The target is YqfC, a sporulation protein from the Bacillota. The site lies mainly on its strands, in a region that mixes greasy, aromatic and charged side chains.

Target sequence: MKKRGIFSSELKENVVKAFELPPDLAYGSVLLSITGQNELLIENYRGILEYKDEHIRIQAKDCRILVVGKRLQIEYYTNEEMKIKGLIEQIIYEN

The starting design, an 82-residue minibinder: MKILLVKFYVKGEDKPLEQELDVEKNGLVELKSKKAAFLLFLDDGTLTISIFAREGDRFVPRQKLVFDAKEYDVIEINFNPN

Folding the sequences together gives this model.
Amino acid sequence: MKKRGIFSSELKENVVKAFELPPDLAYGSVLLSITGQNELLIENYRGILEYKDEHIRIQAKDCRILVVGKRLQIEYYTNEEMKIKGLIEQIIYEN
Amino acid sequence: MKILLVKFYVKGEDKPLEQELDVEKNGLVELKSKKAAFLLFLDDGTLTISIFAREGDRFVPRQKLVFDAKEYDVIEINFNPN
């Protein structure tokens, strides 16, 4: 018999609302902007495929982008762009 | 095949978000609501749920939860984005 878990991920405070659907747009080419070894801005991505401290894999129109490093975290993202912070060791285009 | 049901109740939103995961299948699922986003990443039996709150037009990180996925049939999460 498996456990059932109920977890609160925030302190308290309440109120609920429905989610929004993403826009249904054709995306152009993915654009990458790198600052030093610690910041990567990805524009025109389509989705997130993997998200770990040591690698993040992103779906783009014609490829996938694999970011390899340490302590990687999405600092923020929108429907159009995503900023990744951490120590970036490799950026690999996968077709 | 082993199925894990994950439910998210977001304060300020009427409908919970729900997602079934095959605990034997690696991958990432994104769930979005008006005020929150959830990345459910299953990798070799470890489920990591990364929770973001919407601030303006951006989702910004708020919390990360880690589970041994095979230990649960249902996980319910209550999140206050405020």
């Amino acid at each position: 018999m498996k456990k059932r878990g109920i977890f609160s991920s925030e302190l308290k405070e309440n109120v609920v609302k429905a989610f929004e659907l993403p826009p249904d747009l054709a995306y152009g080419s993915v654009l990458l902007s790198i600052t030093g070894q610690n910041e990567l801005l990805i524009e025109n991505y389509r989705g997130i495929l993997e998200y770990k401290d040591e690698h993040i894999r992103i779906q783009a129109k014609d490829c996938r982008i694999l970011v390899v490093g340490k302590r990687l975290q999405i600092e923020y993202y929108t429907n159009e762009e995503m900023k990744i912070k951490g120590l970036i060791e490799q950026i690999i285009y996968e077709n | 095949m082993k199925i894990l049901l994950v439910k998210f109740y977001v304060k300020g939103e009427d409908k919970p978000l729900e997602q079934e995961l095959d605990v034997e299948k690696n991958g990432l699922v994104e769930l979005k609501s008006k005020k929150a986003a959830f990345l459910l990443f299953l990798d070799d039996g470890t489920l990591t749920i990364s929770i973001f709150a919407r601030e303006g037009d951006r989702f910004v990180p708020r919390q990360k939860l880690v589970f041994d996925a095979k230990e649960y049939d249902v996980i319910e999460i209550n999140f206050n984005p405020n």

Nothing here was made or assayed, so every structure and binding effect is a prediction.

The starting binder met target residues Ile48 to Asp53 and Ile74 to Asn79 through several strands, while its C-terminal stretch ran alongside the target's N-terminal tail. This design was the first baseline, and each mutant was compared with the best design up to that point. Changes always refer to the binder.

The first mutant, E30V with S50Y, scored below the baseline. The binder's Glu30 had hydrogen-bonded to target Tyr77 and rested against it, while its Ser50 touched target Tyr51. Valine cannot make that side-chain bond, and tyrosine may have crowded the space serine occupied. The model could not place this mutant reliably, so both explanations are conjecture.

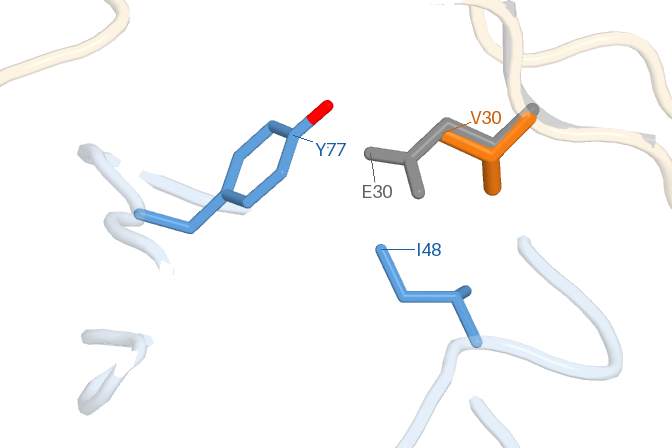
E30V near target Ile48 and Tyr77, overlaid on the earlier pose, with the old side chain gray, the new one orange and target residues blue. Throughout, dashed lines are the polar contacts of just the one model drawn; the text goes by what most predictions agree on, which may be fewer bonds.

With K11R and F52L, predicted affinity was lower, and the binding position was again uncertain. Lys11, in a binder loop, had no lasting target contact, but the binder's Phe52 had lain against target Ile74 and Tyr77. Leucine is hydrophobic too, yet it lacks a broad, flat ring and may have filled that space less well.

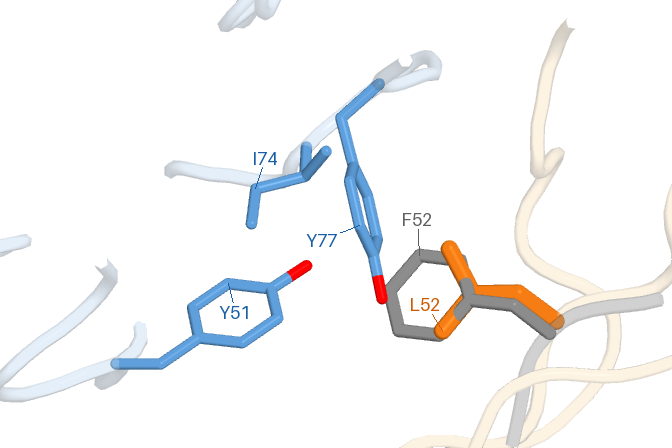
F52L with target Tyr51, Ile74 and Tyr77.

G12H with A37L was inferior by the score. The binder's Gly12 sat in a loop without a steady partner, and its Ala37 only grazed target Tyr77. Both changes added bulk, which could have strained the loop or crowded the interface, but no dependable complex emerged to tell these apart.

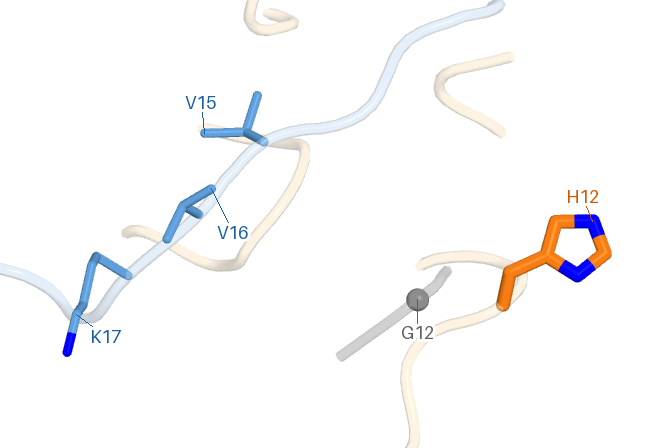
G12H near target Val15, Val16 and Lys17.

A mutant carrying E30W and F59Y was less likely to bind, by the model, and found no convincing placement. Both binder positions had touched target Tyr77, Glu30 with a hydrogen bond and Phe59 with packing and a backbone-to-backbone bond. Tryptophan is far larger than glutamate and lacks its carboxylate, making it the likelier suspect.

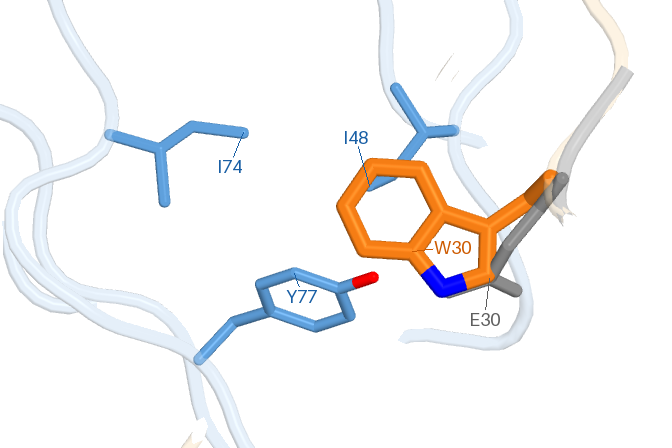
E30W overlaid on the earlier pose, with target Ile48, Ile74 and Tyr77.

L42I left the score about level and was not kept. The binder settled a little differently, but neither leucine nor isoleucine at this strand position held a contact with the target.

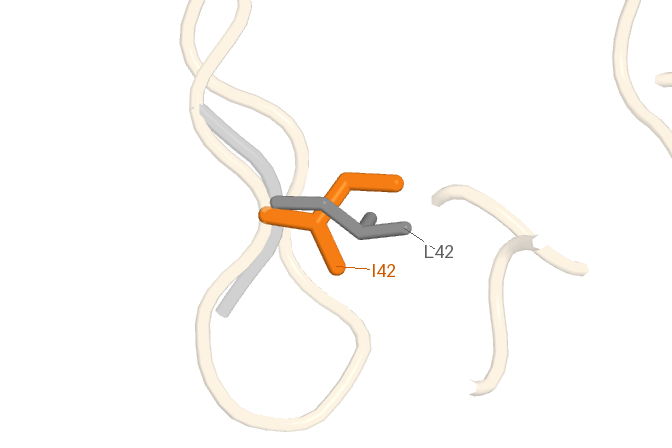
L42I, with no target residue near enough to be drawn.

K11E with F59Y scored far above the starting design and became the baseline. The binder's Tyr59 kept phenylalanine's packing and backbone bond with target Tyr77, and its Glu11, like the lysine before it, had no steady partner. These contacts do not explain the gain, and neither change can be credited alone. The binder did reposition: its Leu28 now also reached target Tyr51, and its Asn78 no longer held the target's tail.

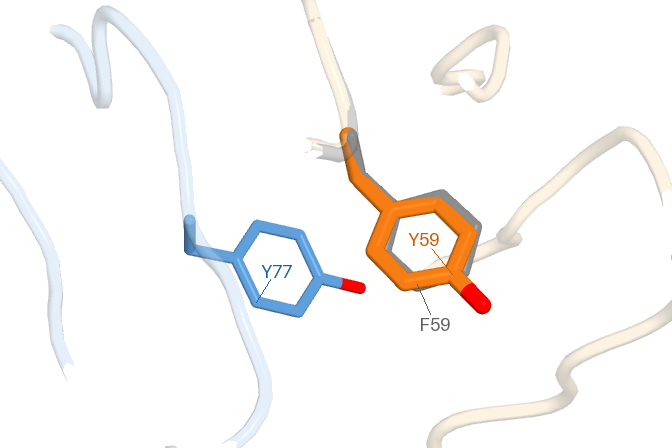
F59Y beside target Tyr77.

The combination of F41E and R58L was predicted to bind far more weakly, with no trustworthy arrangement of the chains. The binder's Phe41 had covered target Glu50, Tyr51 and Lys52, and its Arg58 had leaned on target Tyr76 and Thr78. Glutamate at 41 would bring a negative charge close to Glu50, a plausible penalty, though the shorter leucine may also have contributed.

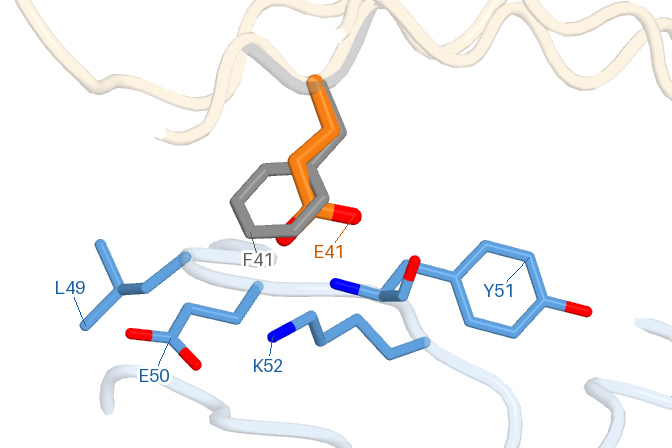
F41E overlaid on the earlier pose, with target Leu49, Glu50, Tyr51 and Lys52.

L28K with F41M also fell far below the baseline and could not be placed with confidence. The binder's Leu28 had lain along target Ile48 to Tyr51, with its Phe41 covering the overlapping stretch from Glu50 to Lys52. Methionine keeps the hydrophobic character, whereas lysine brings a charge that is costly to bury, so suspicion falls more on Lys28.

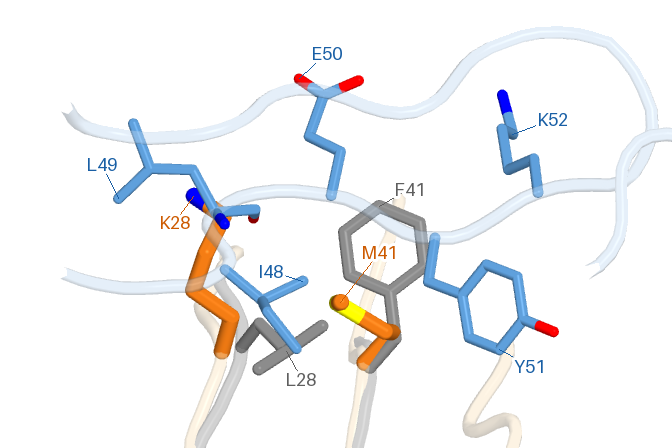
L28K and F41M overlaid on the earlier pose, along target Ile48 to Lys52.

R58W made little difference to predicted affinity and was set aside. Tryptophan kept the arginine's contacts with target Tyr76 and Thr78 and also reached target Lys17. The positive charge therefore seemed dispensable here, and the extra contact brought no clear benefit.

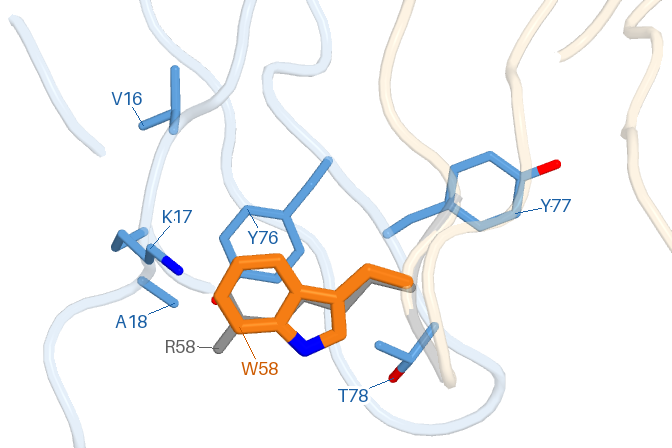
R58W near target Lys17, Tyr76 and Thr78, with the old binder overlaid on the new pose.

N78P was superior by the score and became the baseline. Neither the asparagine nor the proline had a stable target contact, although the binder's placement moved. Proline restricts the backbone and cannot donate a backbone hydrogen bond, so it may have discouraged the binder's last strand from pairing with the target's tail. The contacts themselves offer no explanation.

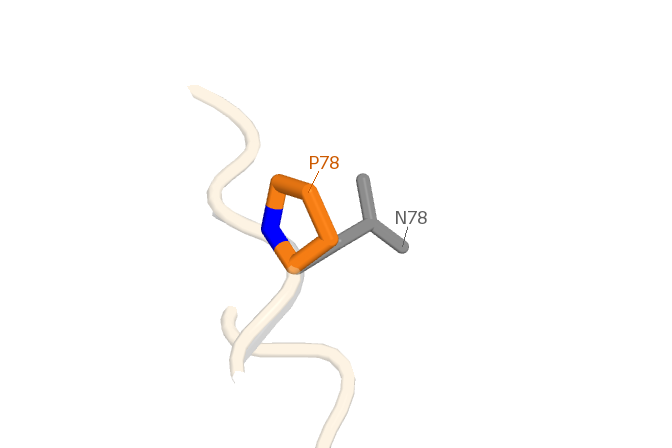
N78P, with no target residue close enough to appear.

With F41M and I77V, predicted affinity was higher again, and both changes were carried forward. The binder's Met41 touched only target Glu50, giving up phenylalanine's contacts with Tyr51 and Lys52, while its Asp43 gained packing against Lys52. Binder position 77 stayed clear of the target before and after. A flexible methionine may have let its neighbor settle closer, but the two changes were not separated. Its tolerance here also points to Lys28 as the problem in the earlier pairing.

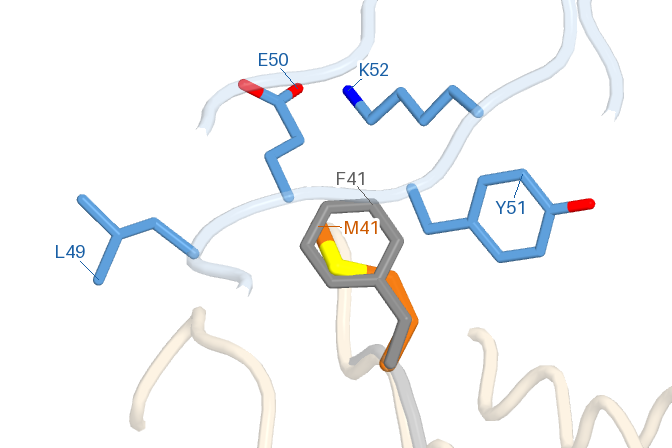
F41M with target Leu49, Glu50, Tyr51 and Lys52.

L39K with Y59V was much less likely to bind, by the model, and yielded no reliable complex. The binder's Leu39 had nestled against target Ile48 and Tyr51, a poor setting for a charge. Valine at 59 also removed the ring that had met target Tyr77. Either could account for the drop.

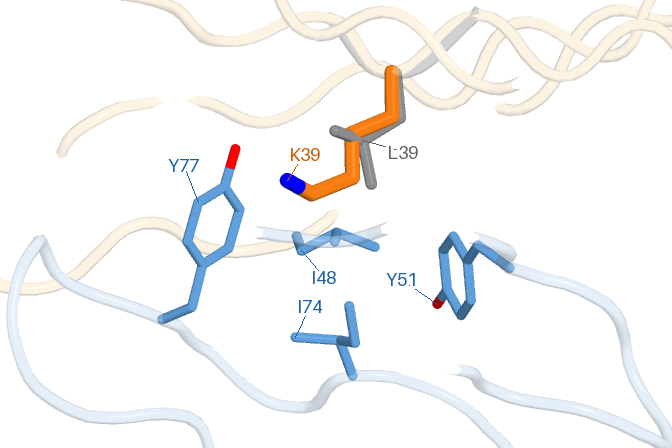
L39K overlaid on the earlier pose, with target Ile48, Tyr51, Ile74 and Tyr77.

F52H alone scored far below the baseline. The binder's Phe52 had by now bridged target Tyr51, Ile74 and Tyr77, whereas histidine kept only Tyr77 and the binder shifted. A smaller, more polar ring apparently could not span this hydrophobic patch. The earlier leucine result also fits a need for size.

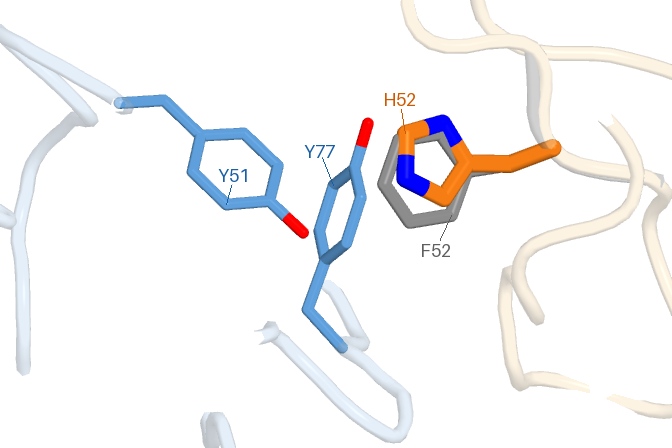
F52H with target Tyr51 and Tyr77, the old binder overlaid on the new pose.

The K32S and R58L mutant was predicted to bind more weakly. Serine lost the hydrogen bond from the binder's Lys32 to target Asn79, and leucine kept target Tyr76 but lost Thr78. Both replacements probably lacked reach, which would fit the tolerance of the larger tryptophan at 58.

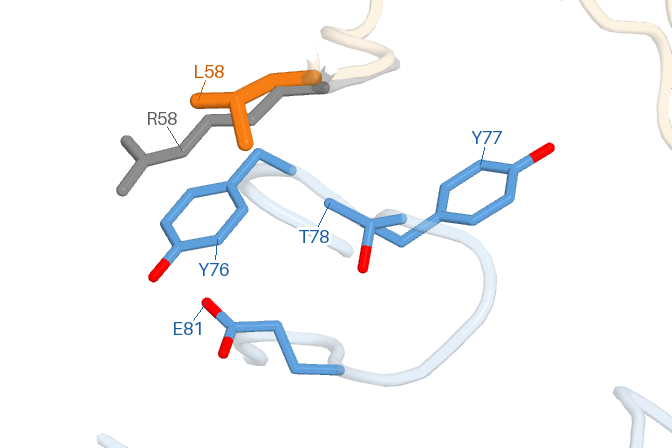
R58L with target Tyr76, Tyr77, Thr78 and Glu81.

L28F with Y59W proved inferior by the score. The binder's Phe28 still lay along target Ile48 to Tyr51, and its Trp59 kept the packing and backbone bond with target Tyr77. Since the partners were unchanged, the contacts leave the loss unexplained, though the larger rings may have fitted less comfortably.

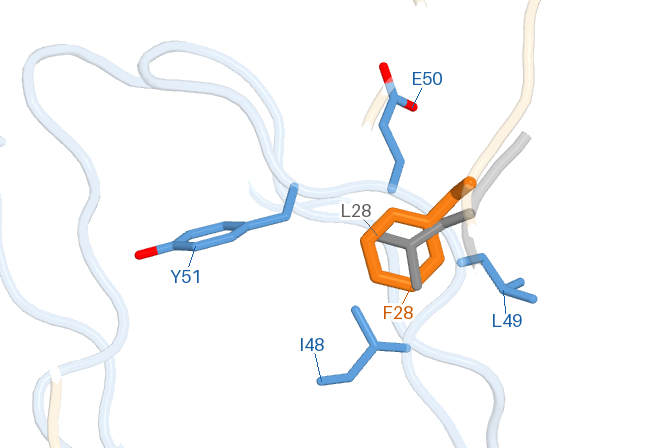
L28F along target Ile48, Leu49, Glu50 and Tyr51.

P61A scored about the same as the baseline and was not adopted. Alanine kept proline's contact with target Glu75 and, having a free backbone NH, added a backbone hydrogen bond to it. However, the binder moved and its Phe52 lost touch with target Tyr51, so gain and loss may have cancelled.

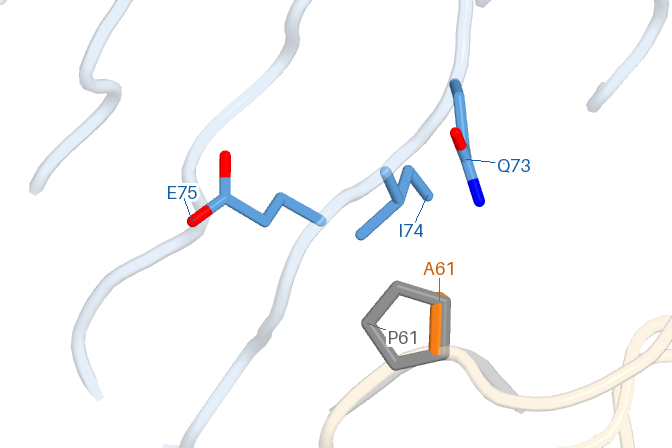
P61A with target Gln73, Ile74 and Glu75, the old binder overlaid on the new pose.

For D43W with Y59M, predicted affinity was lower. The binder's Trp43 still touched target Lys52 but could not form aspartate's salt bridge. Its Met59 retained both kinds of contact with target Tyr77. The lost charge pair is the most visible cause, although losing the ring at 59 may also have mattered.

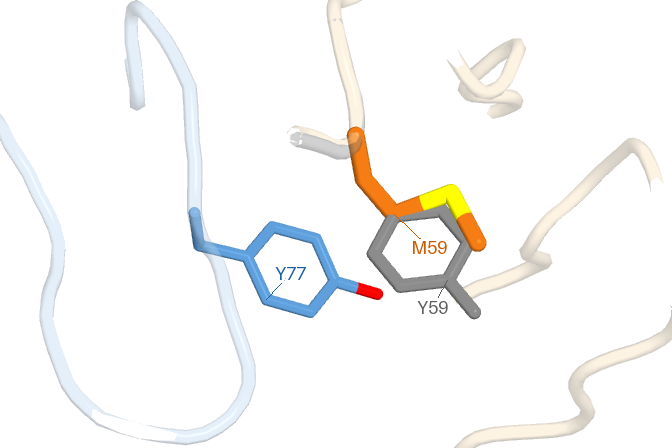
Y59M beside target Tyr77.

The best design overall carried K11E, F41M, F59Y, I77V and N78P. It scored far above the start, and its predicted interface was confident and no longer included the target's N-terminal tail.

Final sequence: MKILLVKFYVEGEDKPLEQELDVEKNGLVELKSKKAAFLLMLDDGTLTISIFAREGDRYVPRQKLVFDAKEYDVIEVPFNPN

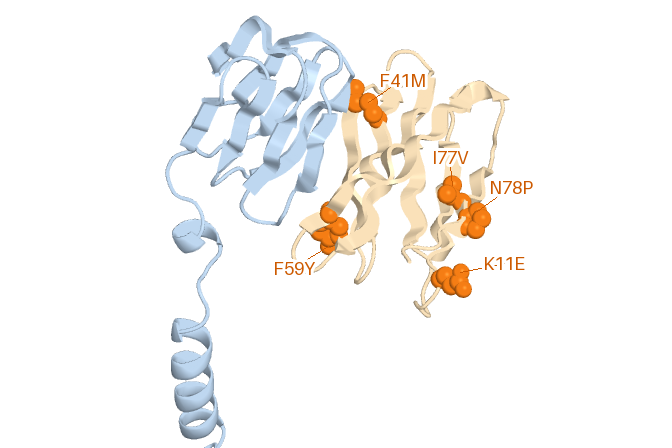
The final complex, with the target pale blue, the binder pale orange and side chains that differ from the start as orange spheres.

For this target, the predictions favor a hydrophobic center with polar partners around it. The clearest requirement is a large nonpolar ring at binder position 52, where phenylalanine spans target Tyr51, Ile74 and Tyr77. Evidence for the other key positions comes mostly from paired changes and is less certain. It favors leucines at binder 28 and 39 against target Ile48 and Tyr51, methionine at 41 beside target Glu50, and tyrosine at 59, whose backbone bonds to target Tyr77. Binder position 58 appears to need a long or large side chain for target Tyr76 and Thr78.

At the rim, the favored design pairs binder Glu30 with target Tyr77, Lys32 with Asn79 and Asp43 with Lys52, and keeps an untested salt bridge from binder Lys64 to target Asp53. Proline is favored at binder 78, although it makes no steady contact. The predictions argue against charges at binder 28, 39 or 41, a smaller or more polar residue at 52, and removal of the rim's hydrogen bonds and charge pairs. Extra bulk brought no clear gain in any mutant that relied on it alone.